The target was TsaE, a tRNA threonylcarbamoyladenosine biosynthesis protein from Actinomycetota: MHELGLRLGSLLIAGDVLSLNGPLGAGKTTLTRGIGEGVMAEGNVSSPTFLIARTHSTKSGIPFHHIDAYRLSSAAELDDLDIDYAGSISVIEWGSGFAEGLSESLLEINIERDLETDLRTMSITGLGRFSNPAQFLGETK

The starting design was a 66-residue minibinder: QYRLIEVPFRREGGRFSFLFLTPPENLGKAIELARRLRADPKLTREEAEAILDEYKDYFEYFTLLN

Predicted complex (target, then binder):
Amino acid sequence: MHELGLRLGSLLIAGDVLSLNGPLGAGKTTLTRGIGEGVMAEGNVSSPTFLIARTHSTKSGIPFHHIDAYRLSSAAELDDLDIDYAGSISVIEWGSGFAEGLSESLLEINIERDLETDLRTMSITGLGRFSNPAQFLGETK
Amino acid sequence: QYRLIEVPFRREGGRFSFLFLTPPENLGKAIELARRLRADPKLTREEAEAILDEYKDYFEYFTLLN
């Protein structure tokens, strides 16, 4: 998970939004820490908890937003954060139902873990820059 | 809807993961490959890559993660 996050993060640009979904302990926060390293985020990338969101500066100058939508009851609460998604890289844990329409480029990831085989299966859906996941994952920056 | 499968793999020199991107109809092949790669803990990188090459037509993308 962390190394996958590192690869994903190294490919992200301003306007990219990732929605991470799956049960507790599936690896959403581990993946987010890897993404944070890949975008060269400053500070400790950890779950925002009751703050809902944390913003990190990055060495590129593009803000990195780490959002946890688990406790949100509506998209209006997310809108109150006044985040500039077009100018930022954003990762939204529990983002299904919240992340749609925030930007043209959305990568939705639904994580499962098979406890018998210890395999992780991720269903992915991409919009905008992520509409061809094989091409995106194969990019070199 | 594509599937991205991470297969953890342990060998001398650390932990690795193989990563596969596949259409849903090829999930069974991805699981078969995963089980083959994990069955031999002494598998060399070259041997693992040769096994991966047997399956390349089932996947849109695959790589080794460190």

The site centred on a target strand running from D118 to T125, with which the binder's first strand paired. Around it lay the target's loop residues M1 and T117 and its helical residues E3, L4, P133, A134 and L137. Below, replacements always refer to the binder, and residues numbered above 66 always belong to the target.

Every structure and every change in binding described here was computed by a model, and none was measured. Each variant was built on the incumbent, the best design up to that point, and compared with it.

Q1F/L19M changed the binder's first residue, which lay against S123, and a second-strand leucine that touched target L4. Predicted affinity was lower, and the starting design stayed. The model could not place this variant reliably, so no contacts were available to explain the loss.

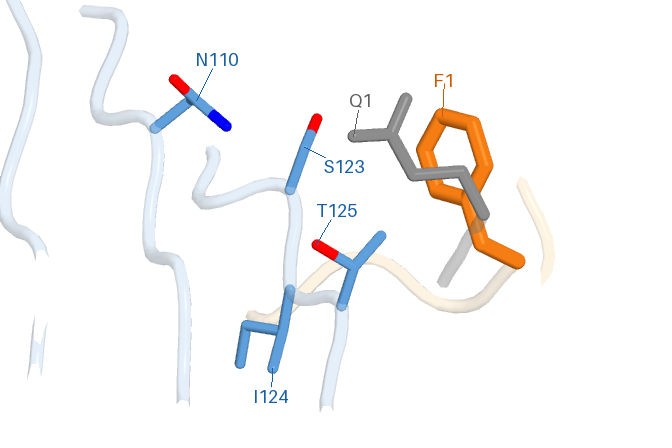
Q1F is shown near target S123, I124 and T125, with the old side chain gray, the new one orange and target residues blue, as in all the close-ups. Only one of the repeated predictions is pictured each time, with dashes for its possible hydrogen bonds; the description keeps to bonds found in a majority of the models.

Q1S/R38K altered the same glutamine and a first-helix arginine that hydrogen-bonded to the T117 backbone. The modelled interface improved, making this the incumbent. Binder S1 only grazed the target strand, while K38 kept the hydrogen bond and also rested on L119. Lysine's flexible carbon chain may have suited that leucine, though neither replacement was tested alone.

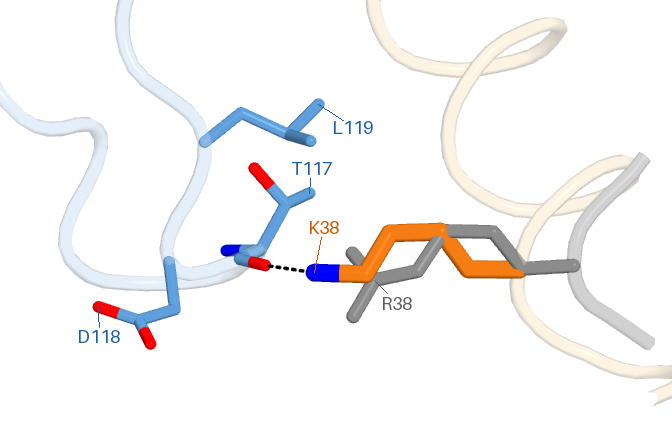
R38K is shown with target T117, D118 and L119.

In Y2W/E12P, the first-strand tyrosine had shared a backbone hydrogen bond with I124 and touched I124 and P133; loop residue E12 had no lasting target contact. The result was a predicted loss, and both were dropped. Binder W2 kept the hydrogen bond and P133 but lost the side-chain contact with I124, as did binder L21. Poorer packing or a loop strained by proline could have been responsible.

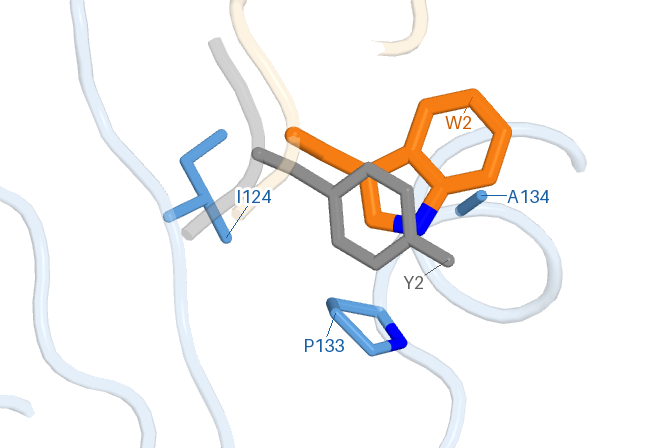
Y2W is shown with target I124, P133 and A134.

R3Y/L19Y/F62W put a new aromatic residue on each of the three strands. Binder R3 had hydrogen-bonded to S123, L19 had touched target L4, and F62 had made no regular contact. This variant was predicted to bind more tightly and became the incumbent. Binder Y3 leaned on S123 without the hydrogen bond, and W62 reached K141. Y19 covered target L4 and M122 and hydrogen-bonded to the backbone of target M1, while binder E6 gained a salt bridge to R120. Tyrosine's pairing of a nonpolar ring with a hydroxyl plausibly suited position 19, although the credit belonged to the set.

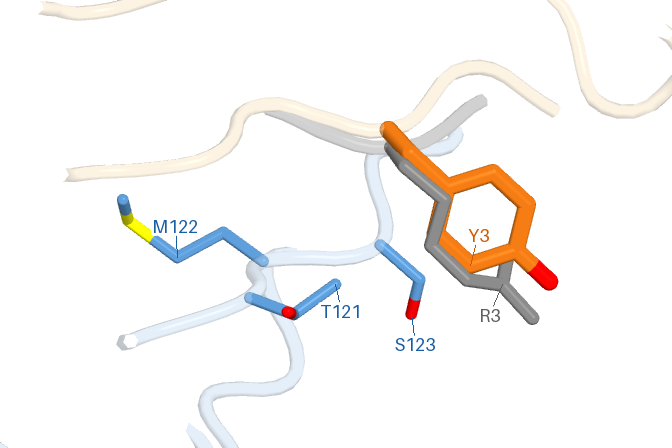
R3Y is shown with target T121, M122 and S123.

Y2W/P8E replaced the tyrosine, now lying over P133 and A134, and a first-strand proline that brushed D118. Predicted affinity decreased, so the incumbent stood. Binder W2 kept the backbone bond and P133 but not A134, and K38 lost its hydrogen bond to T117. The new E8 sat near D118, where two negative charges may have repelled each other.

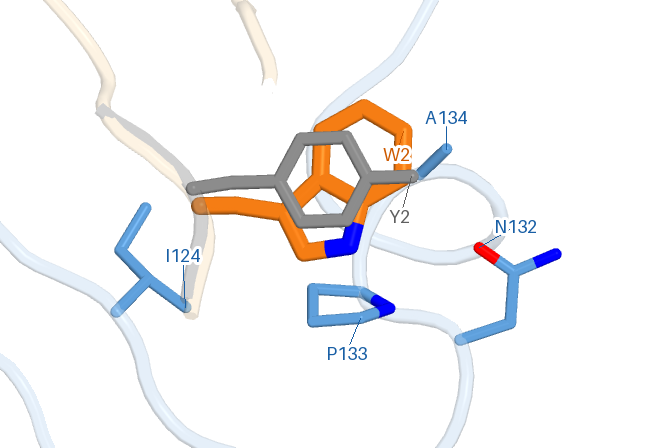
Y2W is shown with target I124, N132, P133 and A134.

L4I/D53K/Y61K came next. Binder L4 had paired its backbone with M122 and nestled among target L4, M122 and I124. Third-strand Y61 had lain along L137, G138 and E139, while D53, in the second helix, had no consistent contact. The modelled interface deteriorated sharply, and the variant was discarded. Binder I4 kept the pairing but exchanged target L4 for L137. K61 hydrogen-bonded to the backbones of A134 and G138 but left L137. Those polar bonds may have been poor compensation for disturbed hydrophobic packing.

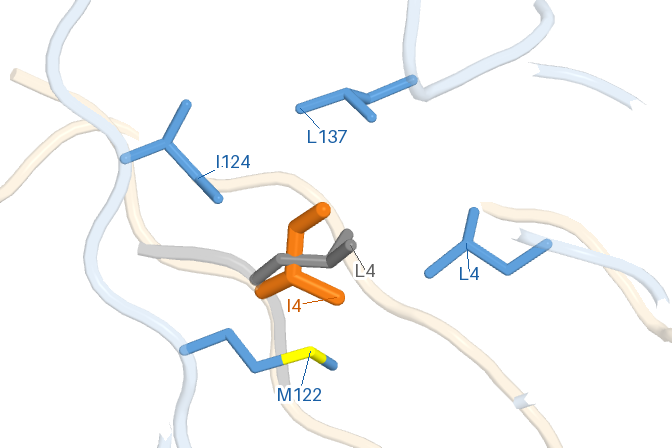
L4I is shown with target L4, M122, I124 and L137.

Y3E/L4G changed two neighbours in the pairing strand: the tyrosine against S123 and the leucine among target L4, M122 and I124. Predicted affinity was far lower, and neither was kept. No dependable binding arrangement emerged. Glycine has no side chain to bury and tends to destabilize strands, which offered a likely explanation, though the glutamate may have contributed.

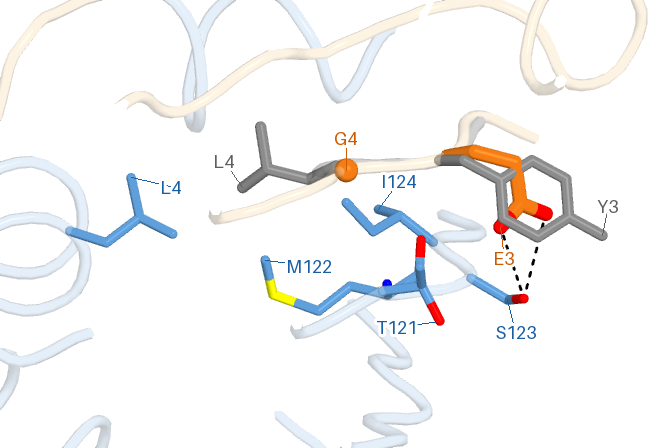
L4G and Y3E are shown with target L4, T121, M122, S123 and I124.

Y2W/R35K combined replacement of the tyrosine over P133 and A134 with that of a first-helix arginine that skimmed T117 and L119. It brought a predicted gain and became the incumbent. This time binder W2 touched both P133 and A134, K35 settled against T117, and L21 gained L137. Tryptophan had also appeared in two losing variants, so its value seemed to depend on the accompanying replacement; it could not be credited alone.

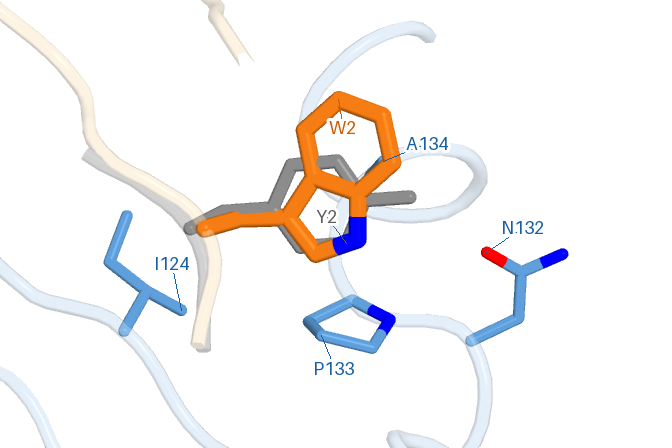
Y2W is shown with target I124, N132, P133 and A134.

F18I/L64V shrank residues on the second and third strands, neither in regular contact with the target. The variant was predicted to bind more weakly and was set aside. The new residues made no lasting contact either, yet binder W2 lost A134, L21 lost L137 and K35 lost T117. The smaller side chains may have shifted the fold supporting the interface.

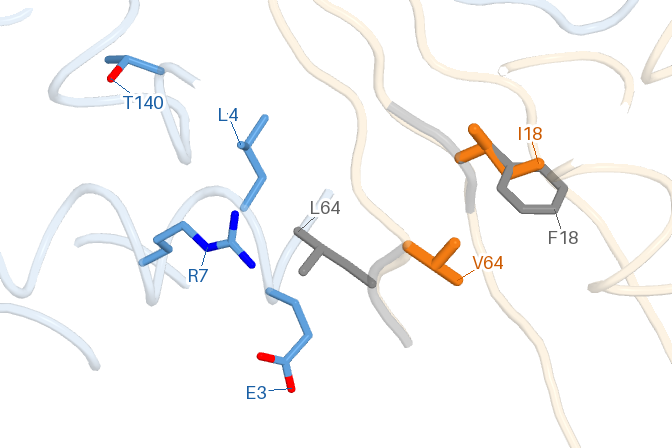
L64V and F18I are shown with target E3, L4, R7 and T140.

W2L/N66M replaced the tryptophan over P133 and A134 and the terminal asparagine, which grazed target M1. Predicted affinity was lower, leaving the incumbent in place. Binder L2 retained the I124 backbone bond and P133 but not A134, and M66 only brushed target E3. Leucine probably covered less of this small nonpolar patch.

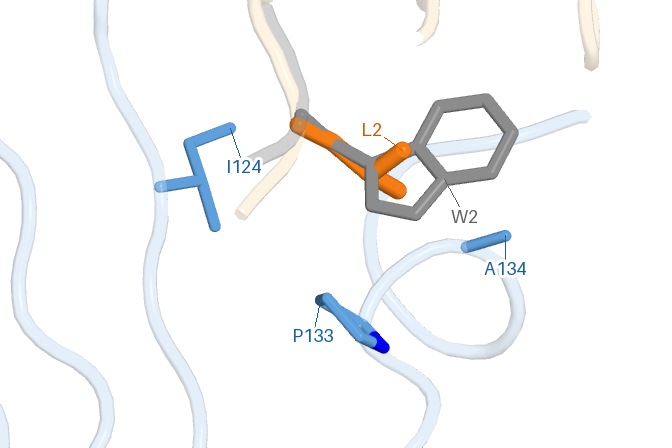
W2L is shown with target I124, P133 and A134.

E6K/K35R reversed the charge of the first-strand glutamate, which held R120 by both a backbone hydrogen bond and a salt bridge, and altered the lysine against T117. A large predicted loss followed, and both were rejected. Binder K6 kept the backbone bond and touched target M1, but the salt bridge was gone, and R35 made only glancing contacts. Placing a positive charge beside R120 was the likeliest cost.

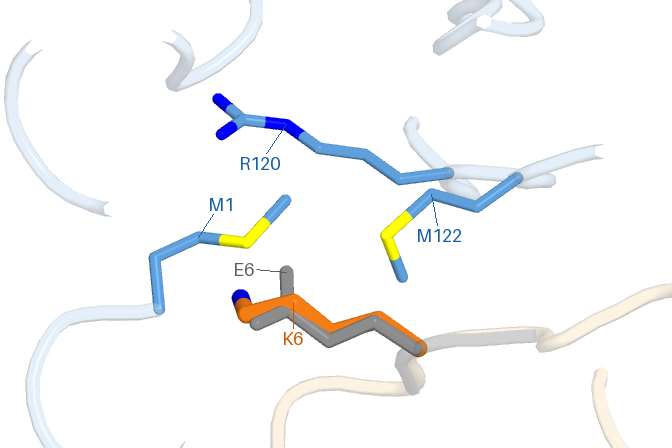
E6K is shown with target M1, R120 and M122.

L21N/L27E made two leucines polar. L21, on the second strand, had rested on A134 and L137, while L27, in the first helix, had scarcely reached T121. Predicted affinity decreased steeply, so neither was carried forward. Binder N21 no longer engaged the target, and E27 remained marginal. Although binder W2 picked up I124 and L137, this apparently did not make up for the lost hydrophobic side chains.

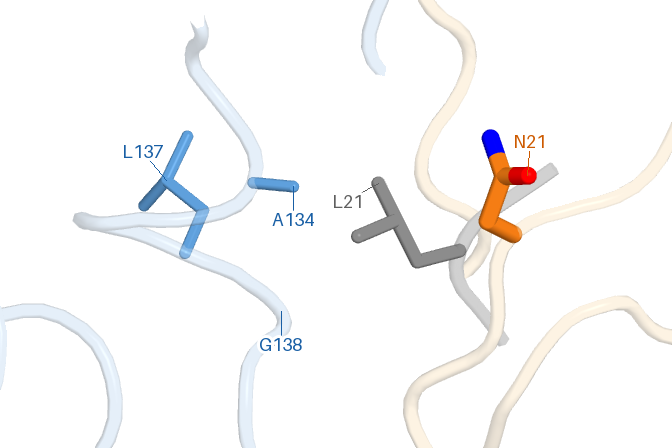
L21N is shown with target A134, L137 and G138.

P8K/Y19F/K38R changed a proline now without regular contact, the tyrosine spanning target M1, L4 and M122, and the lysine on L119. This variant was predicted to bind much more weakly and was dropped. Binder K8 came close to the like-charged R120. F19, lacking the hydroxyl, lost the hydrogen bond to target M1 and also the M122 contact. R38 hydrogen-bonded to the T117 and D118 backbones, but repulsion and the poorer fit at 19 may have outweighed that.

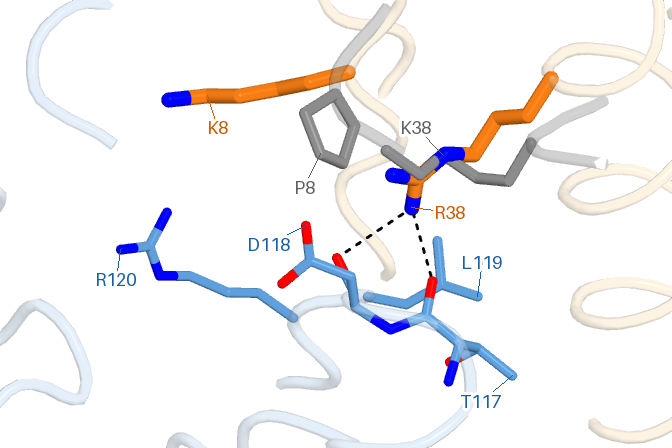
K38R and P8K are shown with target T117, D118, L119 and R120.

K35L/W62F replaced the lysine against T117 and a tryptophan that by then had no persistent target contact. The modelled interface deteriorated greatly, and the incumbent remained. Binder L35 touched both T117 and L119, and F62 reached target L4 and R7. These added contacts did not explain the loss.

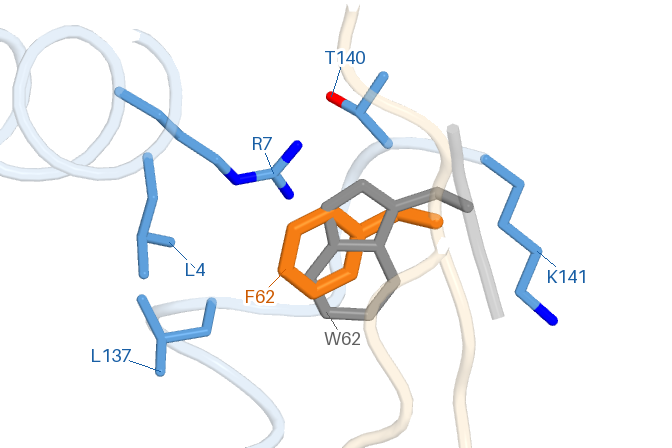
W62F is shown with target L4, R7, L137, T140 and K141.

F18I/L27F/I31L exchanged hydrophobic residues on the second strand and first helix, of which only L27 had reached the target, lightly, at T121. The outcome was a predicted loss, and none was retained. Binder F27 pressed against T121, L31 brushed L119 and T121, and I18 stayed away. The contacts gave no clear cause, though both variants with F18I had lost, hinting at a structural role for that phenylalanine.

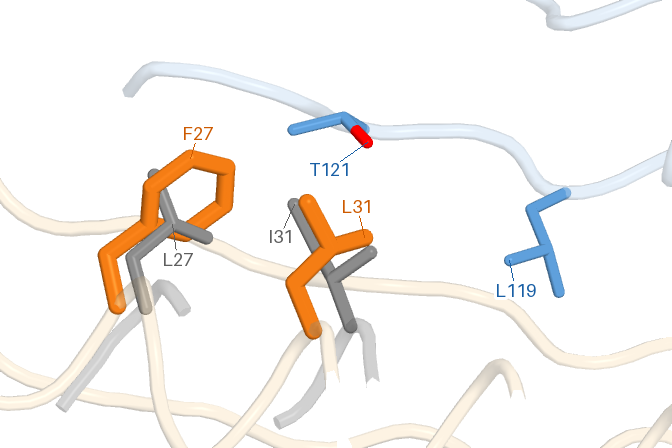
L27F and I31L are shown with target L119 and T121.

Y19L/L64I/L65F changed the tyrosine at target M1, L4 and M122 along with two third-strand leucines, L64 making no regular contact and L65 grazing target E3. Predicted affinity was much lower, and the variant was discarded. Binder F65 met target E3 and L4 and I64 remained uninvolved, but L19 kept only a faint contact with target L4. As with phenylalanine, losing tyrosine's hydrogen bond and its reach to M122 was a plausible cause.

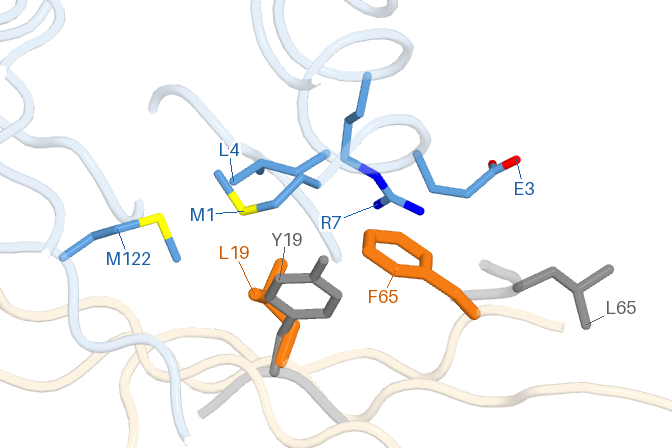
L65F and Y19L are shown with target M1, E3, L4, R7 and M122.

W2Y/L21M/L65I replaced the tryptophan over P133 and A134, the leucine on A134 and L137, and the leucine near target E3. The predicted loss was large, so the incumbent held. Binder Y2 lost A134, while M21 added P133 and I65 lay against target E3 and L4. With contacts mostly gained, the size of the loss went unexplained.

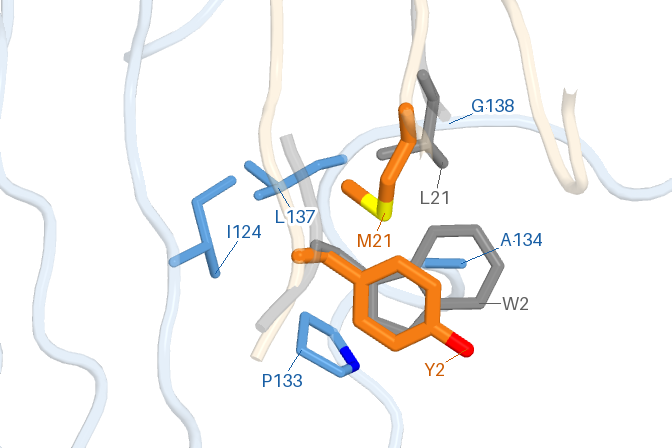
W2Y and L21M are shown with target I124, P133, A134, L137 and G138.

L27A/E60R shortened the leucine that grazed T121 and reversed the charge of a third-strand glutamate with no lasting target contact. Predicted affinity decreased markedly, and both were rejected. Binder A27 lost touch with the target, and R60 only skirted A134 and E139. Such small contact changes explained little; alanine may instead have left a gap within the binder.

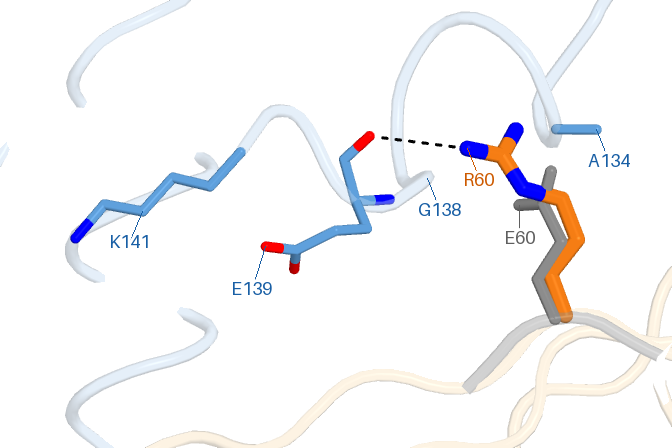
E60R is shown with target A134, G138, E139 and K141.

The best design overall carried Q1S/Y2W/R3Y/L19Y/R35K/R38K/F62W. Its interface was modelled with confidence, and its predicted affinity was far higher than that of the start: SWYLIEVPFRREGGRFSFYFLTPPENLGKAIELAKRLKADPKLTREEAEAILDEYKDYFEYWTLLN

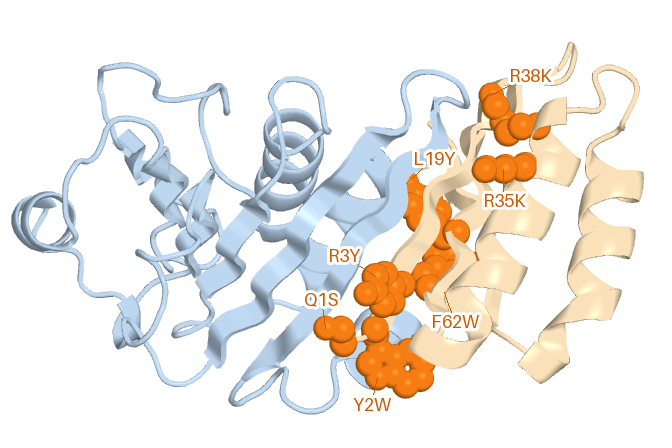
The whole final complex is shown with the target pale blue, the binder pale orange and the side chains that differ from the start as orange spheres.

For this target, the predictions favored a binder strand whose positions 2, 4 and 6 formed backbone hydrogen bonds with I124, M122 and R120. The preferred side chains were leucine at 4, against target L4 and M122, and glutamate at 6, opposite R120. An aromatic residue at 2 covered P133 and A134, with tryptophan favored in only one combination. Binder Y3 and I5 lay against T121, and V7 against L119.

Around that strand, the predictions favored tyrosine at 19, for its packing and its hydrogen bond to target M1, and leucine at 21, against A134 and L137. From the binder's helix, A34 and K38 met L119, and K35 met T117.

Because replacements always came in groups, the cautions were inferences. The predictions argued against glycine or isoleucine at 4, a positive charge at 6, either charge at 8 between D118 and R120, a polar residue at 21, and loss of the tyrosine at 19 or 61. They also discouraged disturbing supporting hydrophobic residues such as binder F18 and L27, and extra contacts alone often failed to raise predicted affinity.